Researcher: The target is a DUF3168 domain-containing protein, possibly just one domain of it: MASAEYELQVAIVSRLKADSTLAALIGARVYDQPPTPVTYPYFTIGEAQTIRDDATCVSGGKVYLTMHAWSQAVGFPEVKRIAEAVVESLHLAPLALPTNRLVSIMHRQTRTFRDADGLTSHAVIDFVASTHKPLA

The starting binder is a nanobody: QVQLVESGGGLVQPRGSLRLSCAASGFTLFISMTSWYRQAPGKEREMVSTIESKGGRANYSDSVKGRFTISRDNAKNTVYLHMNSLKPEDTAVYYCNAVLFLQNPWGQGTQVTVSS

In silico complex, binder last:
Amino acid sequence: MASAEYELQVAIVSRLKADSTLAALIGARVYDQPPTPVTYPYFTIGEAQTIRDDATCVSGGKVYLTMHAWSQAVGFPEVKRIAEAVVESLHLAPLALPTNRLVSIMHRQTRTFRDADGLTSHAVIDFVASTHKPLA
Amino acid sequence: QVQLVESGGGLVQPRGSLRLSCAASGFTLFISMTSWYRQAPGKEREMVSTIESKGGRANYSDSVKGRFTISRDNAKNTVYLHMNSLKPEDTAVYYCNAVLFLQNPWGQGTQVTVSS
């Protein structure tokens, strides 16, 4: 049984790895769980967050996605370019899912931080995806 | 509603130890990146340590690396900062912060004072 979250993760990883602009920045370093040690820069697809709200759609649902980019280049330009490439690749992208149907995937916010080590730049990239379940 | 509450601060002698706690309610710390910040009088707030969601990878500022350890207890929905070899320069109000979807909640802070 494939959840909308699982199908979305697979489709997002496939699309991001196929994006030539992103590949030029991070290569194939799109991870669910990054290796130890990790090579910078890299991108992680965090687990979907389910935030309680009034709506649980009977015919589908909303998937709240928080993703991360990491860079050790000087300043924020590299991590910002990675985040921009991810947003350009995914915002309103027509992702094909095996059983669920993607209604929309929309970028909501990008936040940029310097990590405590003073060396690592970090972008947090939020998306909301709306999906419909297949007919029973 | 989301909330973070820090505790465990106090007065301690140099080279002493303290453990700070950051308890979360209304959300699960396992799925959020959590950071400790501190602000000394007259200084800007600075990030001290970060623990990532899921895998628990930790990051530290140079000023505390090797002396402080950040950890998470998922069963108690709490993040800790274990502070060892404390110095007067560590005197500050310590705050915890989490990264959630569209939100960055802060706690109210807990005072740490290191004096000889």
């Amino acid at each position: 049984m494939a959840s909308a979250e699982y199908e979305l993760q697979v489709a997002i990883v496939s699309r991001l790895k196929a994006d030539s602009t992103l590949a030029a920045l991070i290569g194939a370093r799109v991870y669910d769980q990054p290796p130890t040690p990790v090579t910078y820069p890299y991108f992680t697809i965090g687990e979907a967050q389910t935030i309680r709200d009034d709506a649980t759609c009977v015919s589908g649902g909303k998937v709240y996605l928080t993703m991360h980019a990491w860079s050790q280049a000087v300043g924020f330009p590299e991590v910002k370019r990675i985040a921009e490439a991810v947003v350009e690749s995914l915002h309103l992208a027509p992702l094909a899912l095996p059983t669920n149907r993607l209604v929309s995937i929309m970028h909501r916010q990008t936040r940029t931080f310097r990590d405590a080590d003073g060396l690592t730049s970090h972008a947090v990239i939020d998306f909301v995806a709306s999906t419909h379940k297949p007919l029973a | 509603q989301v909330q973070l509450v820090e505790s465990g601060g106090g007065l301690v002698q140099p080279r002493g130890s303290l453990r700070l706690s950051c308890a979360a309610s209304g959300f699960t710390l396992f799925i959020s990146m959590t950071s400790w910040y501190r602000q000394a009088p007259g200084k800007e707030r600075e990030m001290v340590s970060t623990i990532e969601s899921k895998g628990g990878r930790a990051n530290y500022s140079d000023s505390v690396k090797g002396r402080f350890t950040i950890s998470r207890d998922n069963a108690k929905n709490t993040v800790y900062l274990h502070m060892n070899s404390l110095k007067p320069e560590d005197t500050a109000v310590y705050y915890c912060n989490a990264v959630l979807f569209l939100q960055n909640p802060w706690g109210q802070g807990t005072q740490v004072t290191v004096s000889s």

Where does it sit?

Modeller: Mostly on the target's strands. The structures are modelled, and every verdict on binding is a prediction drawn from them, not a measurement. Numbering is sequential along each chain, with no antibody scheme. CDR3 lies against target Y64, R108, R111, F113 and D126, while CDR2 reaches target D32, Y42, W70 and loop residue D117.

Researcher: Take E52->D + L102->F. Binder E52 rests on target W70, while L102 touches target Q109 and hydrogen-bonds through its backbone to D126.

Modeller: The modelled interface deteriorates sharply, leaving no reliable pose. Aspartate may be too short or phenylalanine too bulky, but this round cannot separate them.

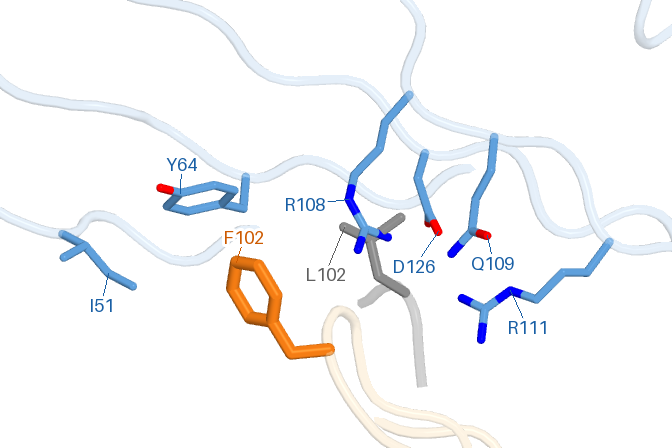
L102->F near target R108, Q109 and D126, with the old side chain gray, the new one orange and target residues blue. These views use one predicted model apiece and draw its polar contacts as dashes; only those that persist from model to model count as bonds in the text.

Researcher: What about F30->R + K54->G? Binder F30 grazes target E47, and K54 touches that glutamate and forms a salt bridge with target D32.

Modeller: Predicted affinity is about level, so the parent sequence stays. Binder R30 pairs with target E47 and N59 gains contact with target D115, but G54 holds nothing steadily and R57 loses its bond to target P35. One salt bridge may offset the loss of the other.

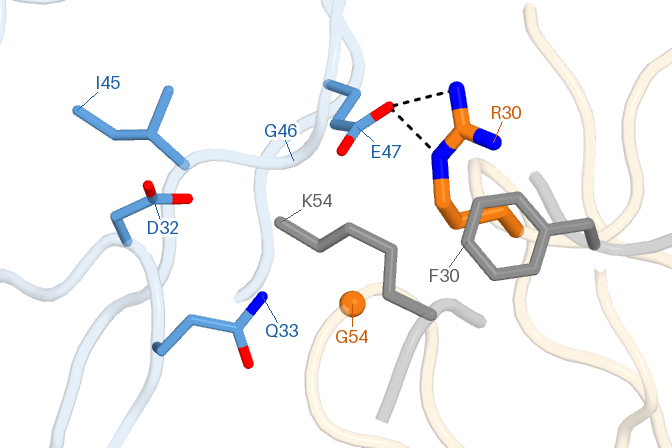
F30->R + K54->G beside target D32, G46 and E47.

Researcher: And N59->L + V99->F + Q103->W? Binder N59 hydrogen-bonds to target D117, V99 lies against target F113 and V124, and the Q103 backbone bonds to target R111.

Modeller: That is predicted to bind far worse, with no dependable placement. Leucine cannot make asparagine's side-chain hydrogen bonds, and two larger aromatics may crowd CDR3.

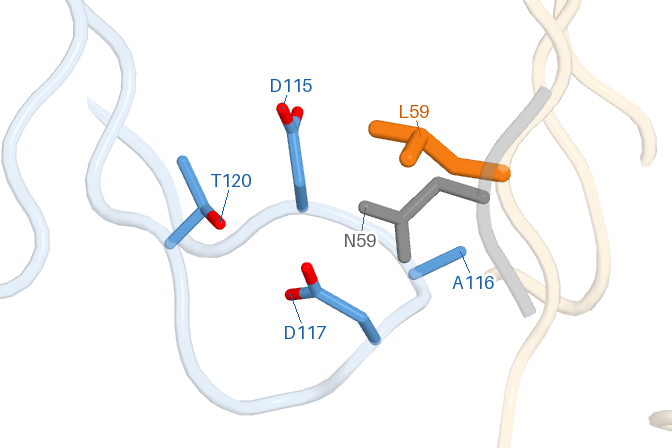
N59->L beside target D115, A116 and D117.

Researcher: How does V99->I + F101->M + L102->R fare? Binder V99 meets target F113 and V124, F101 lies across target Y64, R108, D126 and F127, and L102 touches target Q109.

Modeller: It badly underperforms in silico, and its contacts are uncertain. Losing the broad ring or adding a positive charge near target R108 could be responsible.

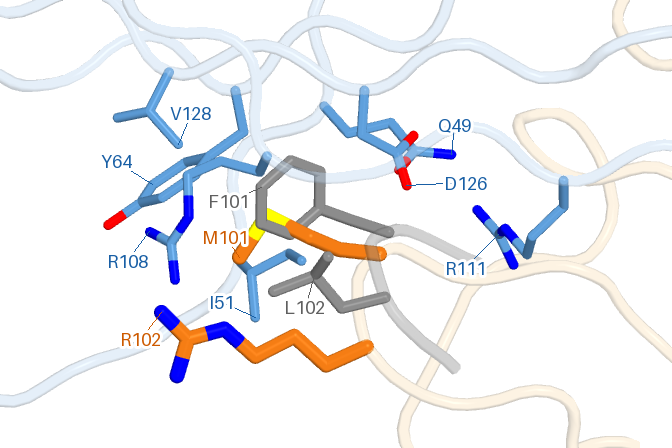
F101->M + L102->R, laid onto the parent pose, near target Y64, R108 and D126.

Researcher: Consider R57->Y + F101->I. Binder R57 hydrogen-bonds to target Y42 and the P35 backbone, and F101 covers the patch around target Y64.

Modeller: Predicted affinity decreases steeply, and no clear pose emerges. Branched isoleucine may fit poorly where a flat ring lay, though removing the arginine could also matter.

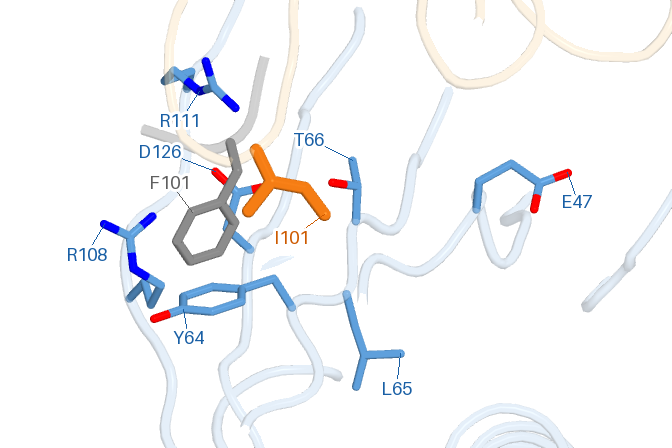
F101->I among target Y64, R108 and D126.

Researcher: What happens with F101->N + Q103->E, changing the ring on target Y64 and the residue whose backbone bonds to target R111?

Modeller: It is predicted to bind worse and cannot be placed with confidence. Small, polar asparagine probably supplies little of the ring's packing, and the glutamate's share is unknown.

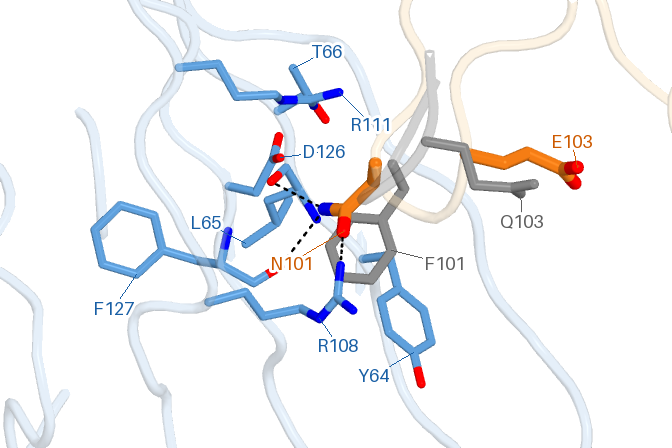
F101->N + Q103->E near target Y64, R111 and D126.

Researcher: And I31->V + F101->L? Binder I31 only brushes target Q49, whereas F101 spans target Y64, R108, D126 and F127.

Modeller: The modelled interface deteriorates greatly, with no settled pose. Both substitutions stay hydrophobic, and I31 is peripheral, so I suspect that position 101 needs the ring's shape as well.

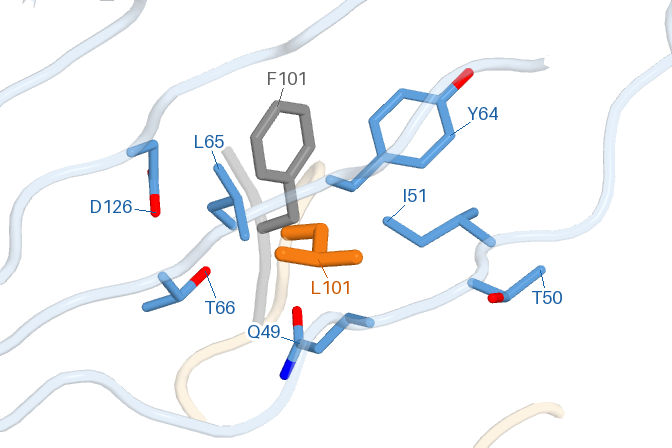
F101->L, superimposed on the parent pose, near target Y64, T66 and D126.

Researcher: Take I31->Y + N59->D. Binder I31 skims target Q49, and N59 bonds to both the side chain and backbone of target D117.

Modeller: Predicted affinity decreases, and the geometry is unresolved. Aspartate lacks the amide's hydrogen-bond donor and may be repelled by target D115 and D117. Tyrosine's bulk could contribute too.

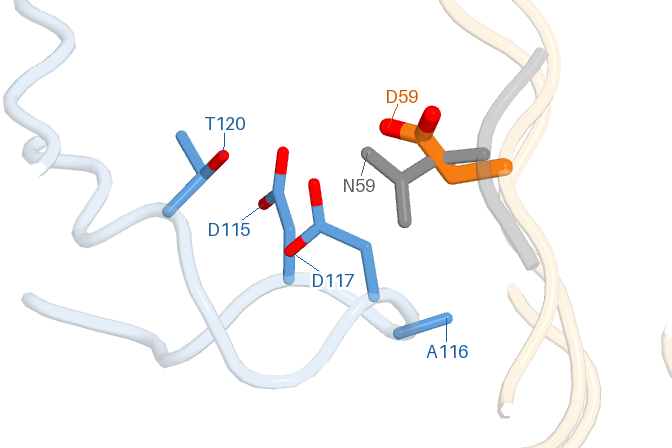
N59->D beside target D115, D117 and T120.

Researcher: What of T50->I + N59->W + F101->M? Binder T50 lightly touches target A116, N59 holds target D117, and F101 rests on target Y64.

Modeller: This variant underperforms severely in silico and has no trustworthy pose. It may disturb the contacts with the acidic loop and the strands at once.

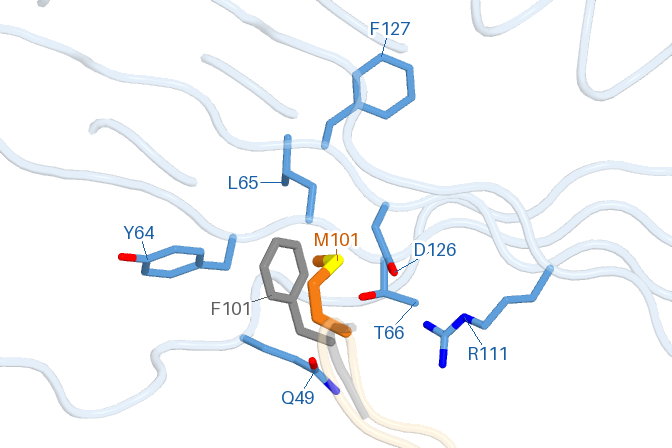
F101->M, placed on the parent pose, near target Y64, D126 and F127.

Researcher: How about V99->A + L100->F? Binder V99 contacts target F113 and V124, and the L100 backbone bonds to target R111.

Modeller: It is predicted to bind much worse, with contacts too uncertain to read. Alanine may leave a hydrophobic gap, or the new ring may shift the CDR3 backbone.

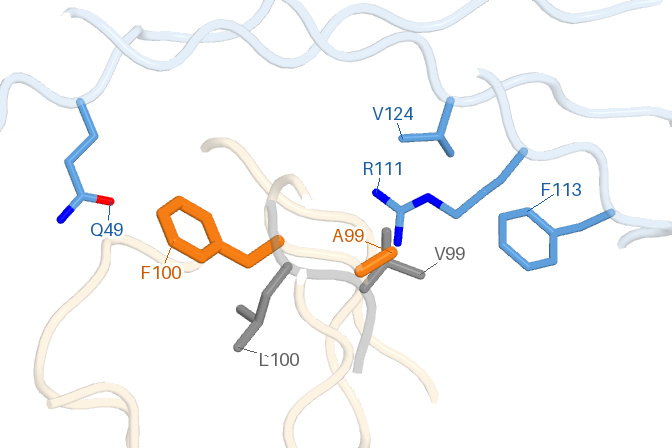
V99->A + L100->F by target R111, F113 and V124.

Researcher: And R57->Y + F101->D, replacing the arginine bonded to target P35 and Y42 and the ring against target Y64 and D126?

Modeller: There is a large decrease in predicted affinity, and no convincing pose. A carboxylate beside target D126 is plausibly unfavorable, but its effect is mixed with the tyrosine's.

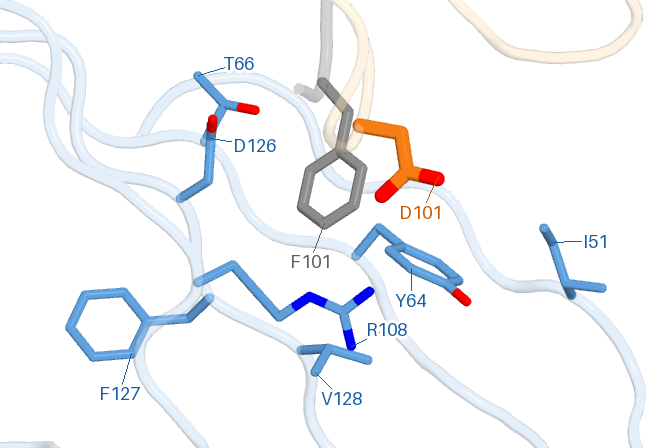
F101->D among target Y64, D126 and F127.

Researcher: Consider I31->Y + R57->K + N59->D. Binder I31 grazes target Q49, R57 bonds to target P35 and Y42, and N59 to target D117.

Modeller: The modelled interface deteriorates, and placement is uncertain. That resembles I31->Y + N59->D alone, so lysine offers no evident rescue, and repulsion from the acidic loop remains a possible cause.

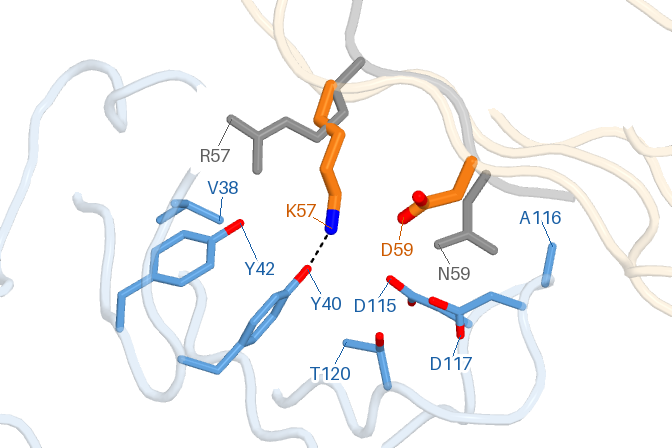
R57->K + N59->D near target Y42, D115 and D117.

Researcher: What does L100->V + L102->S do? These leucines bond through their backbones to target R111 and D126 respectively, and L102 also leans on target Q109.

Modeller: It underperforms in silico by a wide margin, without a reliable pose. Backbone bonds can survive substitution in principle, so the leucine side chains may help by packing or by shaping the loop.

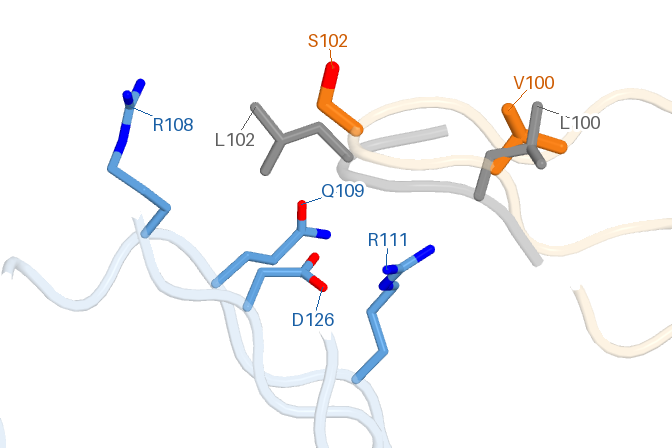
L100->V + L102->S, laid onto the parent pose, by target Q109, R111 and D126.

Researcher: The parent sequence is still the starting one. What about F30->R + E52->M + V99->I? Binder F30 brushes target E47, E52 touches target W70, and V99 meets target F113 and V124.

Modeller: Predicted affinity increases, and all three substitutions enter the parent sequence. Binder M52 lies against target H68 as well as W70, I99 keeps valine's partners, and R30 has no lasting contact. Binder N59 gains a hydrogen bond to target D115 while losing the one to the D117 backbone, and R57 lets go of target P35.

Flexible, nonpolar methionine probably suits those rings better than glutamate, and isoleucine may fill its space more fully, though neither is tested alone. V99->I also appeared in a much poorer variant, so a combination's outcome need not apply to each member.

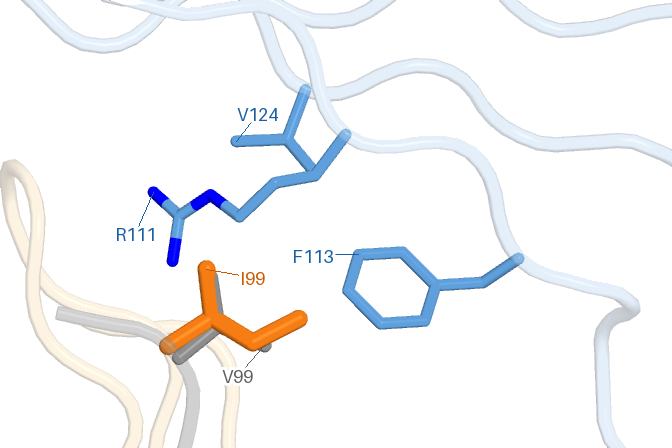
V99->I beside target R111, F113 and V124.

Researcher: And S32->H + G55->N? Binder S32 has no stable partner, and G55 just reaches target Q33.

Modeller: The modelled interface improves greatly, and both substitutions are carried forward. Binder H32 nestles against target E47 and T66 and hydrogen-bonds to both, while N55 only skims target Q33 and P34. The binder's T28 backbone now bonds to target Q49, and L29 settles on target Q49 and Y64. Binder I31 loses contact with target E47, as does N104 with target R111.

Histidine offers a ring and polar nitrogens beyond serine's reach, which may anchor CDR1. The contacts point to it, although N55 could contribute.

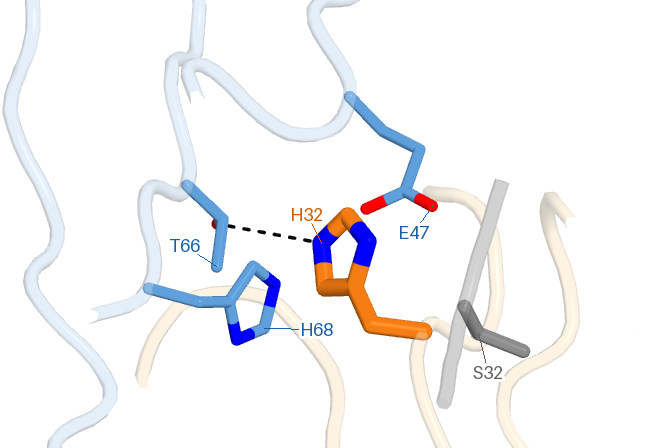
S32->H beside target E47, T66 and H68.

Researcher: How does T50->R + F101->Y compare? Binder T50 now grazes target D115 and A116, and F101 contacts target Y64, R108, D126, F127 and V128.

Modeller: It is predicted to bind far worse. Binder R50 forms a salt bridge with target D115 and a hydrogen bond to H122, while Y101 gains target L65 but loses R108 and V128. Binder M33 picks up target H68 and W70, and S53 bonds to target E47, but T28 and L29 lose their hold on target Q49 and Y64. Accommodating the arginine or the added hydroxyl may shift the binder at CDR1's expense.

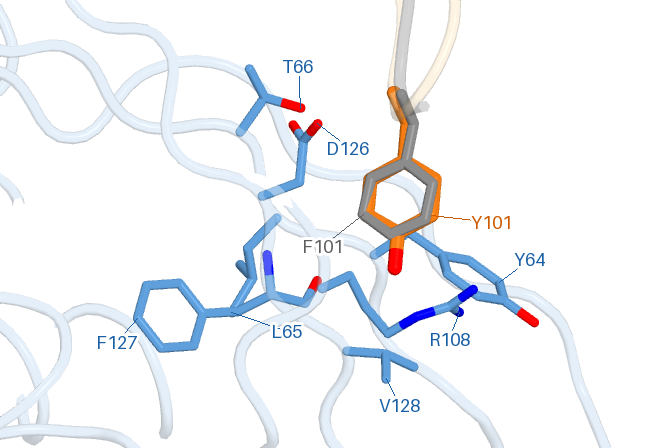
F101->Y among target Y64, L65, R108 and D126.

Researcher: And M52->R + N59->L? Binder M52 sits against target H68, W70 and H122, and N59 hydrogen-bonds to target D115 and D117.

Modeller: Predicted affinity decreases sharply. Binder R52 still touches target W70, bonds to target Y40 and Y42 and pairs with D115, while L59 touches the acidic loop without hydrogen bonds. Binder M33, K54 and R57 gain contacts, but T28 and L29 again lose theirs. The new polar links apparently cannot repay those losses and the cost of burying a charge.

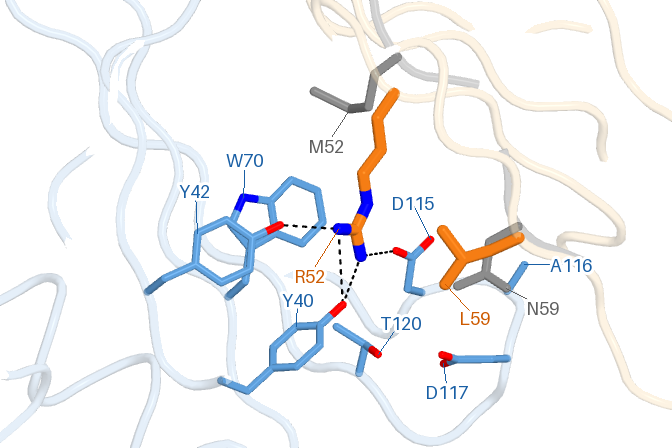
M52->R + N59->L near target Y42, W70, D115 and D117.

Researcher: Which design comes out best overall?

Modeller: The one carrying F30->R + S32->H + E52->M + G55->N + V99->I, which has a confident modelled interface and is predicted to bind far better than the start: QVQLVESGGGLVQPRGSLRLSCAASGFTLRIHMTSWYRQAPGKEREMVSTIMSKNGRANYSDSVKGRFTISRDNAKNTVYLHMNSLKPEDTAVYYCNAILFLQNPWGQGTQVTVSS

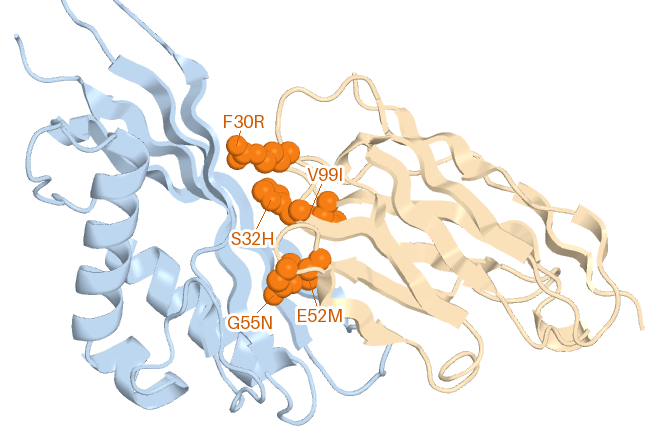
The whole complex, with the target pale blue, the binder pale orange and side chains that differ from the start as orange spheres.

Researcher: So what does this target want from a binder?

Modeller: The predictions favor a hydrophobic CDR3, with isoleucine at 99 on target F113 and V124, phenylalanine at 101 on the patch around target Y64, and flanking leucines whose backbones bond to target R111 and D126. In CDR2, they favor methionine at 52 against target H68, W70 and H122, and a neutral hydrogen-bond donor at 59 facing target D115 and D117. In CDR1, they favor histidine at 32 bridging target E47 and T66, with binder T28, L29 and R30 gathered around target Q49.

They argue against replacing binder F101, even with tyrosine, against acidic or hydrophobic residues at 59, and against new salt bridges that come at the cost of CDR1 contacts. Every round combines substitutions, so these single-position preferences remain inferences.